# Reshaping an antibody interface on the toxin ParE1/3/4

A protein surface that mixes greasy side chains, charged groups and open backbone is an awkward thing to cover. A partner has to shield the hydrocarbon from water while replacing the hydrogen bonds that water gave the polar groups. The ParE1/3/4 toxin from Sphingomonas posed this problem at a site built from both strands and helices, and the binder was an antibody Fv. Structures and binding outcomes alike were computational predictions, with nothing measured.

Target sequence: MTRSIWSASALADLGDIDRYFQDRSPDFARRVGASAIDAARLLADSPYLGPAFAGEIRKWSIRGTEYFILYRPVPDGVDIVRVMHSRRDTPHES

Starting binder: VH: EVQLVESGGGLVQPGGSLRLSCAASGFTSSSSDSHWVRQAPGKGLEWVASIELGTGTTSYADSVKGRFTISADTSKNTAYLQMNSLRAEDTAVYYCARSIYYIDDDDDGIQRRDYWGQGTLVTVSS VL: DIQMTQSPSSLSASVGDRVTITCRASQSIGFSLAWYQQKPGKAPKLLIYSYSYLQSGVPSRFSGSRSGTDFTLTISSLQPEDFATYYCQQIDLGNGRWTFGQGTKVEIK

In silico complex, binder last:
């Protein structure tokens, strides 16, 4: 039986996304949340599927969104560390 | 079976110090958060402090910031609350709690589980 | 700072009554609201998390809902064991801080 465990930071990230889109595009907010959960379930079954990001942390793009998951493989699944937006305005990309 | 047991409460004079402990047994996850919540006699619940065990990140209520320090020793599965410069208004039952958020194979959404201790009384009185 | 205003402060009801308790946030807080039950001399017990999901082992007569910044706990048919004080609790998603409402004492008439 595999499990994904969500950090307080990752839950805060989902809450921020929900709050931002609740008045703008509530359907999109729901899809991001559902897609993040589906991705976490996939990763719990295949923890090394995402490419390495930094140290033990791996990265997984959430299909159909501009968000990605940062996560860590653990013996019985994964720890979900963050849900972050891909940024086009980072210093080296803008 | 998960159990949380607080200890270290007692009577102390204003300006004094106490250290509370929250020992966990039967708990198998290192990714939970540890919390302290207090309740003054006849009053409501007041959050005091939290520590994210995986990162060491801490948070404090404004009423205790600078006086209280939360910490954890993950090898002993124990969280601590160091309370300095105690005041009469710190008199309360102090509860420790653990929270975990997870998804199992069959779940469609994020689940939550809480564990709470029995509380330990801190009395700050002359 | 987020404030949680809980109402009523207390209420009296008979067994079988429908009981409603409201918690209002001072600003939008998303989904991270919980409801706790506390009986005298006992630790709080989590009833509902993410404003509407029942914790395992909690009777189905308990339910939660959200409308904007107003959150509601409903007990559809009050039972004698539901005598308790109820608290809402919110996690501030930006800084990890918790906020409890001031509580609602439910007394049997």
């Amino acid at each position: 039986m595999t499990r994904s465990i969500w950090s307080a930071s990752a839950l805060a990230d989902l809450g921020d996304i929900d709050r931002y889109f609740q008045d703008r595009s509530p359907d999109f907010a729901r899809r991001v949340g559902a897609s993040a959960i589906d991705a976490a379930r996939l990763l719990a079954d295949s923890p090394y599927l995402g490419p390495a990001f930094a140290g033990e942390i791996r990265k997984w793009s959430i299909r159909g969104t501009e968000y990605f998951i940062l996560y860590r493989p653990v013996p019985d699944g994964v720890d979900i560390v963050r849900v972050m937006h891909s940024r086009r305005d980072t210093p080296h990309e803008s | 079976e998960v159990q949380l047991v607080e200890s270290g409460g007692g009577l102390v004079q204003p300006g004094g110090s106490l250290r509370l402990s929250c020992a966990a047994s039967g708990f198998t996850s290192s990714s939970s958060d540890s919390h302290w919540v207090r309740q003054a006699p006849g009053k409501g619940l007041e959050w005091v402090a939290s520590i994210e065990l995986g990162t060491g990140t801490t948070s404090y209520a404004d009423s205790v910031k600078g006086r209280f320090t939360i910490s954890a020793d993950t090898s002993k599965n124990t969280a601590y609350l160091q309370m300095n410069s105690l005041r009469a208004e710190d008199t309360a039952v102090y509860y420790c709690a653990r929270s975990i958020y997870y998804i199992d194979d069959d779940d469609d959404g994020i689940q939550r589980r809480d564990y709470w201790g029995q509380g330990t009384l801190v009395t700050v009185s002359s | 700072d987020i404030q949680m205003t809980q109402s009523p402060s207390s209420l009296s009801a008979s067994v079988g009554d429908r009981v409603t308790i409201t918690c209002r946030a001072s600003q939008s807080i998303g989904f991270s609201l919980a409801w706790y039950q506390q009986k005298p001399g006992k630790a709080p017990k989590l009833l509902i998390y993410s404003y509407s999901y029942l914790q395992s082992g909690v009777p189905s007569r308990f339910s939660g809902s959200r409308s904007g910044t107003d959150f509601t706990l409903t007990i559809s048919s009050l039972q004698p064991e539901d005598f308790a004080t109820y608290y809402c609790q919110q996690i501030d998603l930006g800084n990890g801080r918790w906020t409890f409402g001031q509580g609602t004492k439910v007394e049997i008439k």

Numbering is sequential along each chain and follows no antibody scheme. Binder residues are marked HC (heavy chain) or LC (light chain), and unmarked residues belong to the target.

In the starting model, CDR-H3 ran along the target's first strand, pairing backbone to backbone with S4 and W6, while the light chain touched the following helix. Each round altered the best design so far and was compared with it.

## Round 1: HC I100V/Y101D/D105E

HC I100V/Y101D/D105E was predicted to diminish binding sharply. HC I100 had rested on I5, HC Y101 had paired with the W6 backbone and covered L11, and HC D105 had hydrogen-bonded to T2. The variant gave no reliable model of the complex. A carboxylate beside L11 was a plausible liability, but the three replacements could not be separated.

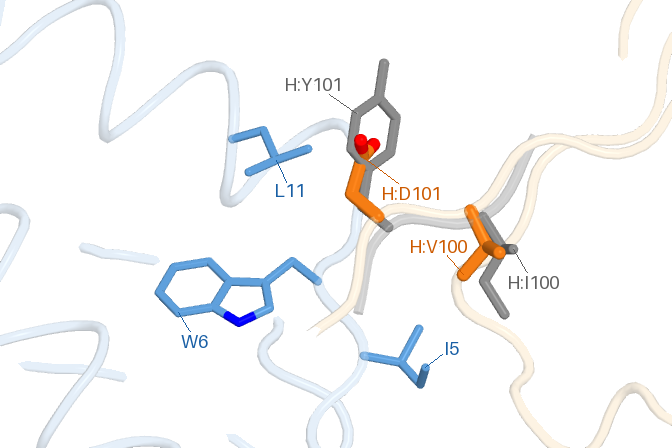
HC Y101D and I100V near target I5, W6 and L11, with old side chains in gray, new ones in orange and target residues in blue. Here and below, any dashes link polar atoms that lie close in one sampled model; only those that persist from model to model count as bonds in the text.

## Round 2: HC S31W/Y101L/D104Q

HC S31W/Y101L/D104Q scored far below the starting design. The replacements removed a CDR-H1 hydroxyl that bonded to D79, the aromatic ring over L11, and the charge behind a salt bridge to R3. Any of these could have mattered, and the binder's placement was too uncertain to read new contacts.

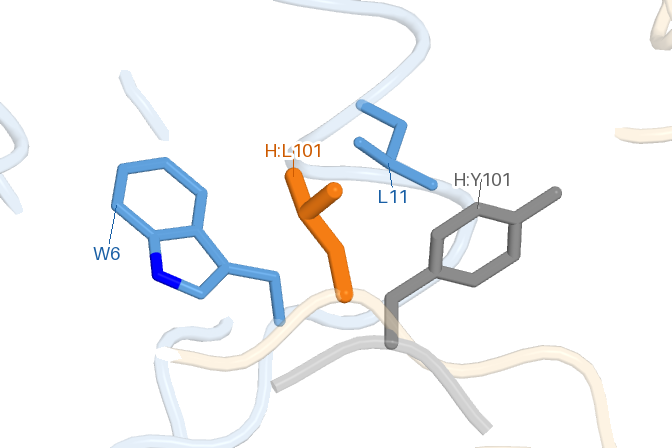
HC Y101L beside target W6 and L11.

## Round 3: LC F31L

LC F31L left predicted binding about level. The CDR-L1 phenylalanine had lain against G15, whereas leucine found no lasting partner, and HC S31 slipped off I5. Glycine offers a ring little more than backbone to lean on, so that contact may have been worth little. The starting design was retained.

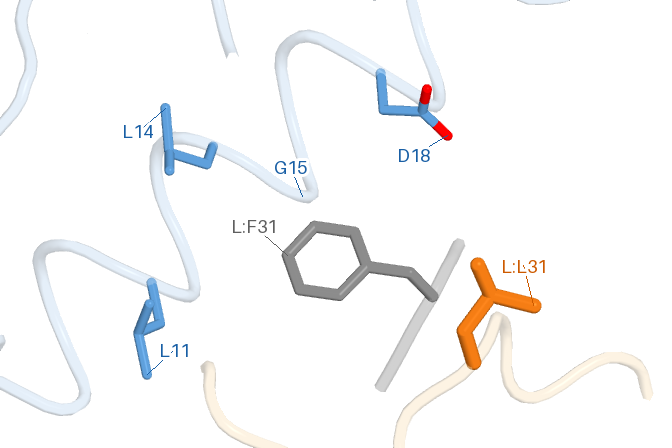
LC F31L with target L11, L14, G15 and D18.

## Round 4: HC D104Y

On its own, HC D104Y was predicted to destabilize the complex severely. The CDR-H3 aspartate had formed a salt bridge with R3, and with tyrosine there no dependable binding geometry emerged. A neutral ring cannot balance arginine's charge, which suggested that the ion pair helped anchor the loop.

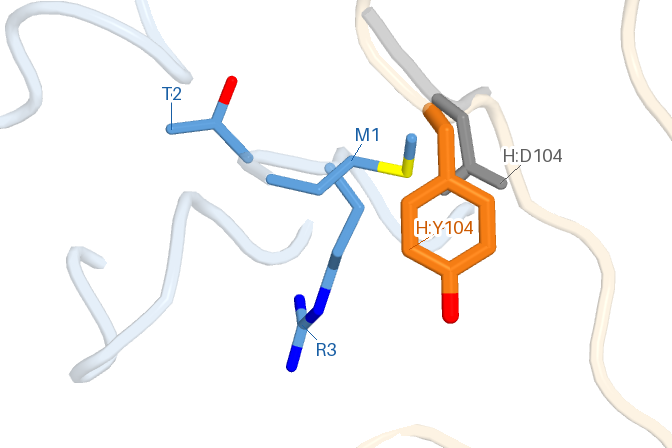
HC D104Y near target M1, T2 and R3.

## Round 5: HC D107L

HC D107L was computed to be unfavorable. Leucine kept this CDR-H3 position's backbone hydrogen bond to R41, but HC Y102 and HC D104 both lost hold of R3, and HC S31 lost its bond to D79. The aspartate may have been supporting the loop's shape.

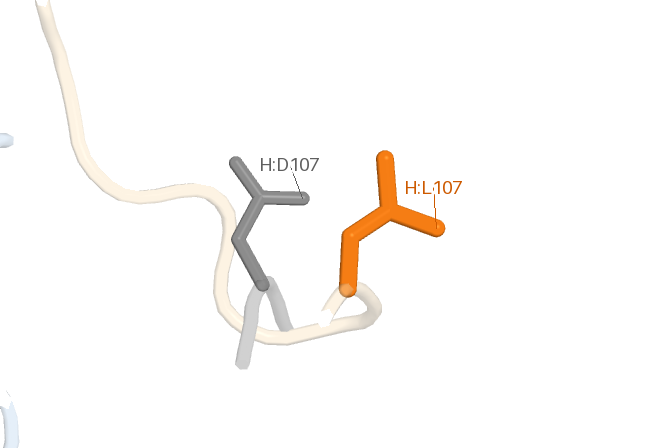
HC D107L, with no target residue near enough to draw.

## Round 6: LC F31I

With LC F31I, the score was essentially unchanged. Like leucine, isoleucine gave up the G15 contact, and HC S31 again left I5. The ring appeared dispensable, though neither aliphatic side chain offered an advantage, so phenylalanine stayed.

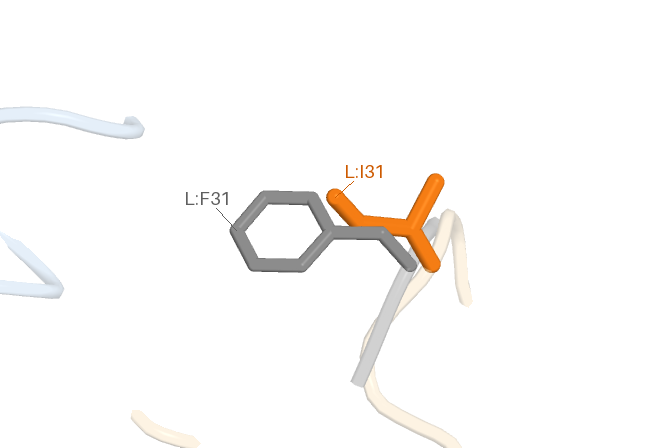
LC F31I, with the old binder superimposed on the new pose and no target residue within drawing range.

## Round 7: HC D108N

HC D108N was predicted to diminish binding. The aspartate had only grazed I37 and R41, and asparagine made no persistent contact. Once more, HC Y102 and HC D104 let go of R3. Since the two side chains are nearly the same size, the charge probably mattered, either for loop shape or for attraction to nearby arginines.

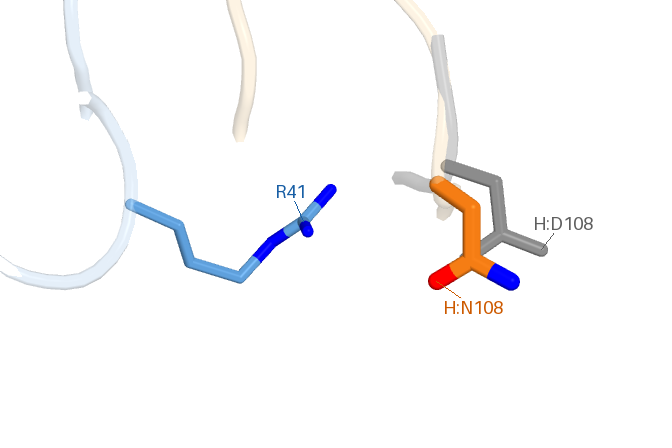
HC D108N next to target R41.

## Round 8: HC G54I

HC G54I was predicted to boost binding. Glycine at this CDR-H2 position had made no stable contact, while isoleucine reached I5, S7, D79 and V81, and HC E52 settled against A8. The branched side chain likely buried exposed hydrocarbon on the neighboring strands without displacing an existing interaction. This became the best design so far.

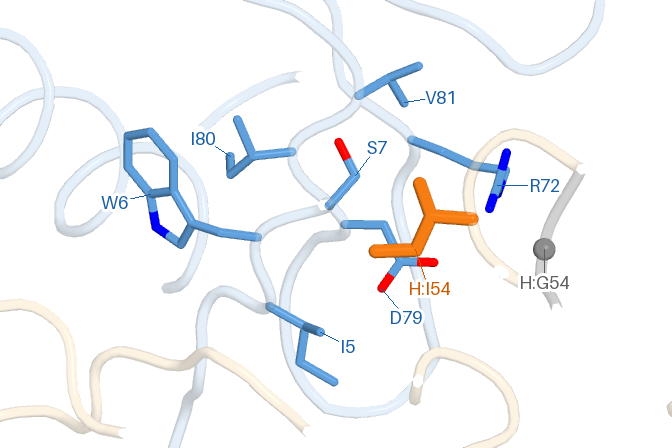
HC G54I among target I5, S7, D79 and V81.

## Round 9: LC L93H

LC L93H scored below the best design so far. Histidine in CDR-L3 touched L11 and A12 just as leucine had. Elsewhere, HC E52 gained contact with S9 and HC Y102 lost R3. A polar imidazole probably paid a price for shedding water against this nonpolar helix face.

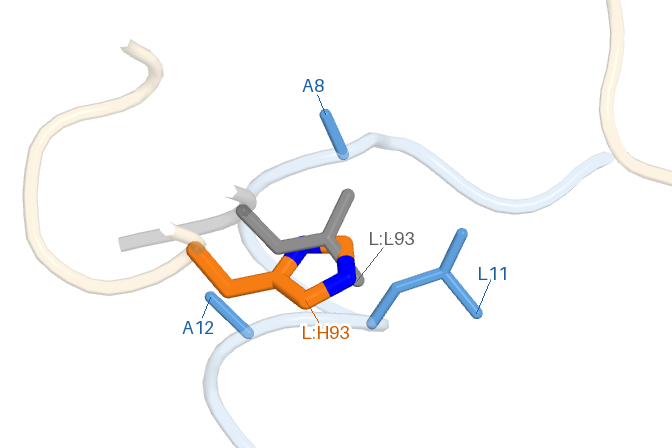
LC L93H facing target A8, L11 and A12.

## Round 10: HC G109D

HC G109D was computed to be roughly neutral. Glycine had brushed I37, and aspartate held no regular contact with the target. Another acid in CDR-H3 seemed tolerable but found no partner, and it was not adopted.

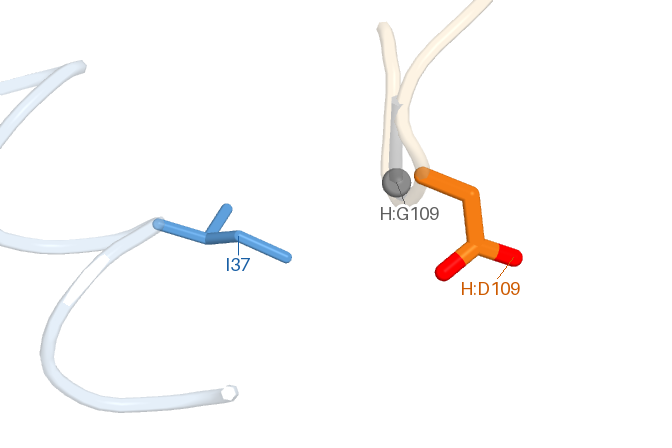
HC G109D near target I37.

## Round 11: HC Y102F and LC L93F/W98Y

Together, HC Y102F and LC L93F/W98Y were predicted to stabilize the complex. HC F102 kept the R3 contact and added I5. LC F93 covered A8 as well as L11 and A12, and LC Y98 skimmed A8, where tryptophan had made no consistent contact. HC E52 picked up S9, while HC I54 left I5.

Broader nonpolar coverage was a reasonable explanation, although no single replacement could be credited. All three were carried forward.

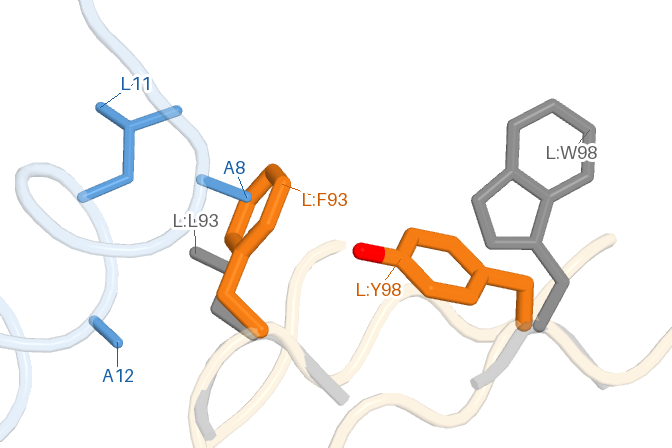
LC L93F and W98Y with target A8, L11 and A12.

## Round 12: HC I103L/I110L and LC Y98T

The combination of HC I103L/I110L and LC Y98T was computed to be unfavorable. HC L103 still paired with the S4 backbone and touched I37, but traded W6 for R41. HC L110 added I37 to its W6 contact, LC T98 fell away from A8, and HC E52 packed less against S9. Isoleucine's beta branch favors strand geometry and may have fitted W6 better, though the cause was not isolated.

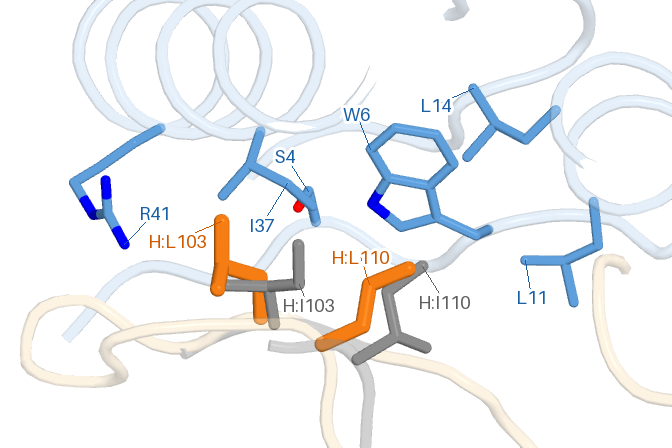
HC I103L and I110L around target S4, W6, I37 and R41.

## Round 13: HC D104W

HC D104W scored far below the best design so far. Tryptophan spread across M1, T2 and R3, where aspartate had touched M1 and formed the R3 salt bridge. HC F102 also lost R3, while HC I110 gained I37. Together with the tyrosine result, this suggested that aromatic surface was a poor substitute for a small anion here.

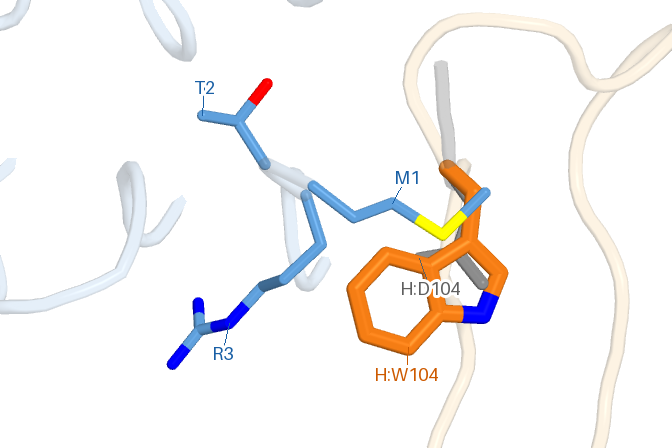
HC D104W against target M1, T2 and R3.

## Round 14: HC D33L/Y101R and LC F93W

A large drop in binding was predicted for HC D33L/Y101R with LC F93W. HC L33 in CDR-H1 pressed closer to A8, whose backbone gained a hydrogen bond from HC E52. HC R101 and LC W93 kept their predecessors' contacts, but HC I54 lost V81 and HC I100 lost I5. A positive charge against L11 or crowding by the indole might have contributed, but the contacts did not single out a cause.

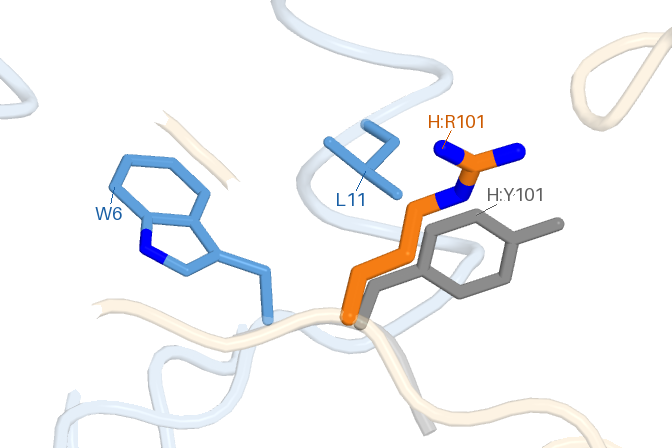
HC Y101R beside target W6 and L11.

## Round 15: HC S31N/Y101M/I110V

HC S31N/Y101M/I110V was predicted to destabilize the complex greatly. HC N31 stayed on I5 but lost the D79 hydrogen bond. HC M101 touched A8, L11 and A12 without pairing to the W6 backbone, and HC V110 moved from W6 to L11. HC E52 gained a bond to the A8 backbone. Weakened strand pairing and the loss of cover over W6 plausibly outweighed the new contacts.

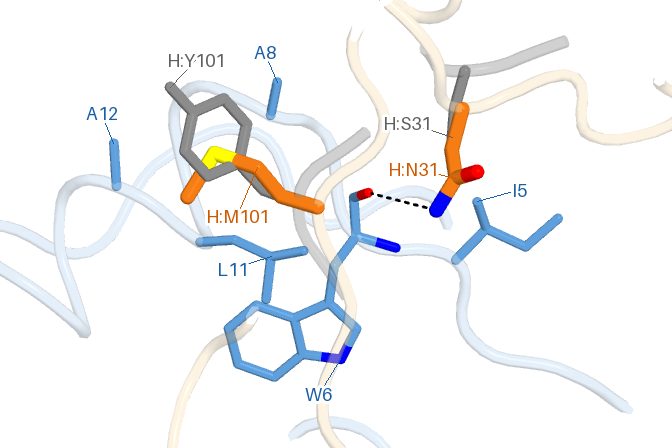
HC Y101M and S31N near target I5, W6, A8, L11 and A12, with the old binder overlaid on the new pose.

## Round 16: HC E52D

HC E52D was predicted to boost binding. The CDR-H2 glutamate had touched A8 and S9, hydrogen-bonding to the side chain and backbone of S9. Aspartate kept those bonds and added the A8 backbone. HC S30 took over the D79 bond from HC S31 and met I5, HC S32 bonded to the W6 backbone, and HC F102 left I5.

Backbone NH groups at the start of a helix lack internal partners, and the shorter carboxylate probably capped them more snugly. The replacement was kept.

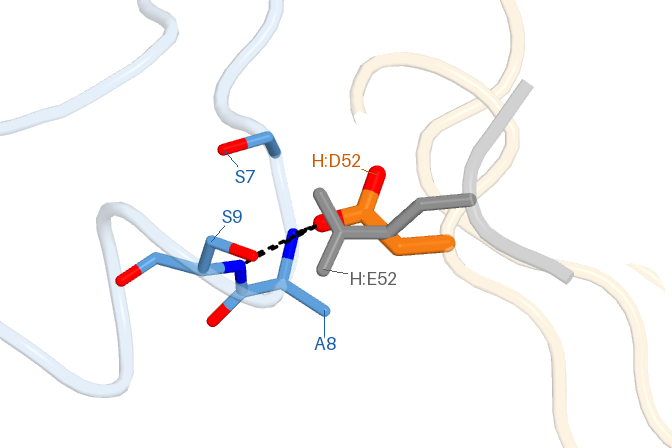
HC E52D at target S7, A8 and S9.

## Round 17: HC T57L and LC I29T/G94N

HC T57L with LC I29T/G94N made little difference to predicted binding. HC L57 grazed S9 as threonine had. In CDR-L3, LC N94 turned glycine's faint contacts into hydrogen bonds with D16, R19 and the A12 backbone. However, LC T29 gave up Q22 and LC G30 lost its backbone bond to R19. Gains and losses may have canceled, and the set was not adopted.

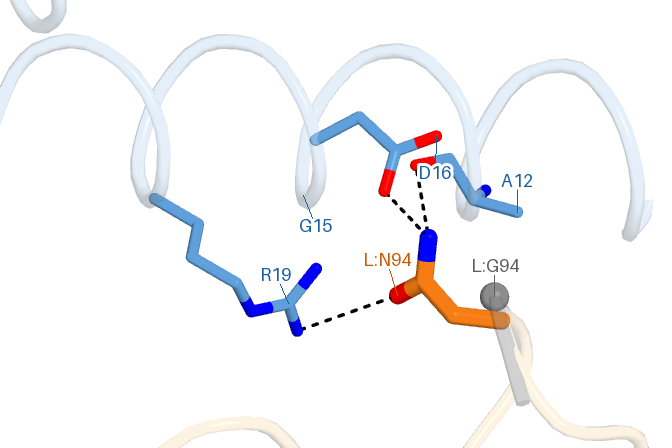
LC G94N with target A12, G15, D16 and R19.

## The resulting design

The overall best came from round 16 and carried HC E52D/G54I/Y102F and LC L93F/W98Y. It scored far above the start, with a confidently modeled interface.

Final binder: VH: EVQLVESGGGLVQPGGSLRLSCAASGFTSSSSDSHWVRQAPGKGLEWVASIDLITGTTSYADSVKGRFTISADTSKNTAYLQMNSLRAEDTAVYYCARSIYFIDDDDDGIQRRDYWGQGTLVTVSS VL: DIQMTQSPSSLSASVGDRVTITCRASQSIGFSLAWYQQKPGKAPKLLIYSYSYLQSGVPSRFSGSRSGTDFTLTISSLQPEDFATYYCQQIDFGNGRYTFGQGTKVEIK

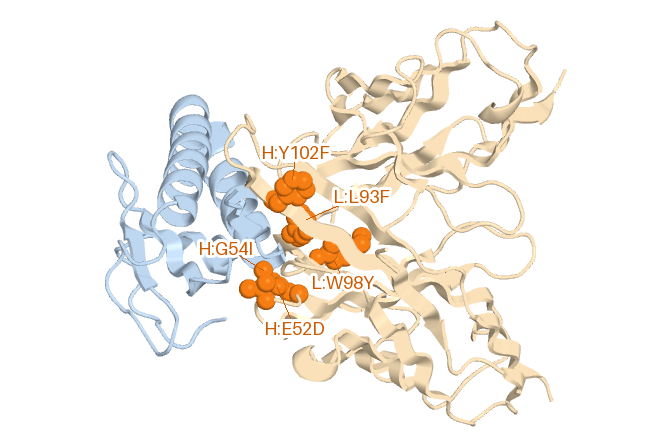
The whole final complex, with the target in pale blue, the binder in pale orange and side chains that differ from the start as orange spheres.

## What this target wants

The predictions favored a CDR-H3 that paired with the target's first strand, HC Y101 with W6 and HC I103 with S4, and isoleucines at HC 103 and 110 covering W6 and I37. Every variant lacking HC Y101 scored far lower, although each carried other replacements too.

Around that core, the models preferred a small acid at HC 104 for R3, a short carboxylate at HC 52 for A8 and S9, and a branched hydrophobe at HC 54 near V81. The A8, L11 and A12 face suited a nonpolar residue at LC 93, with phenylalanine there and at HC 102 as parts of a favorable combination.

The predictions argued against aromatics at HC 104, histidine at LC 93, and neutralizing HC D107 or HC D108, whose side chains seemed to matter despite little direct contact. LC 31 and HC 109 tolerated the replacements tried but gained nothing from them.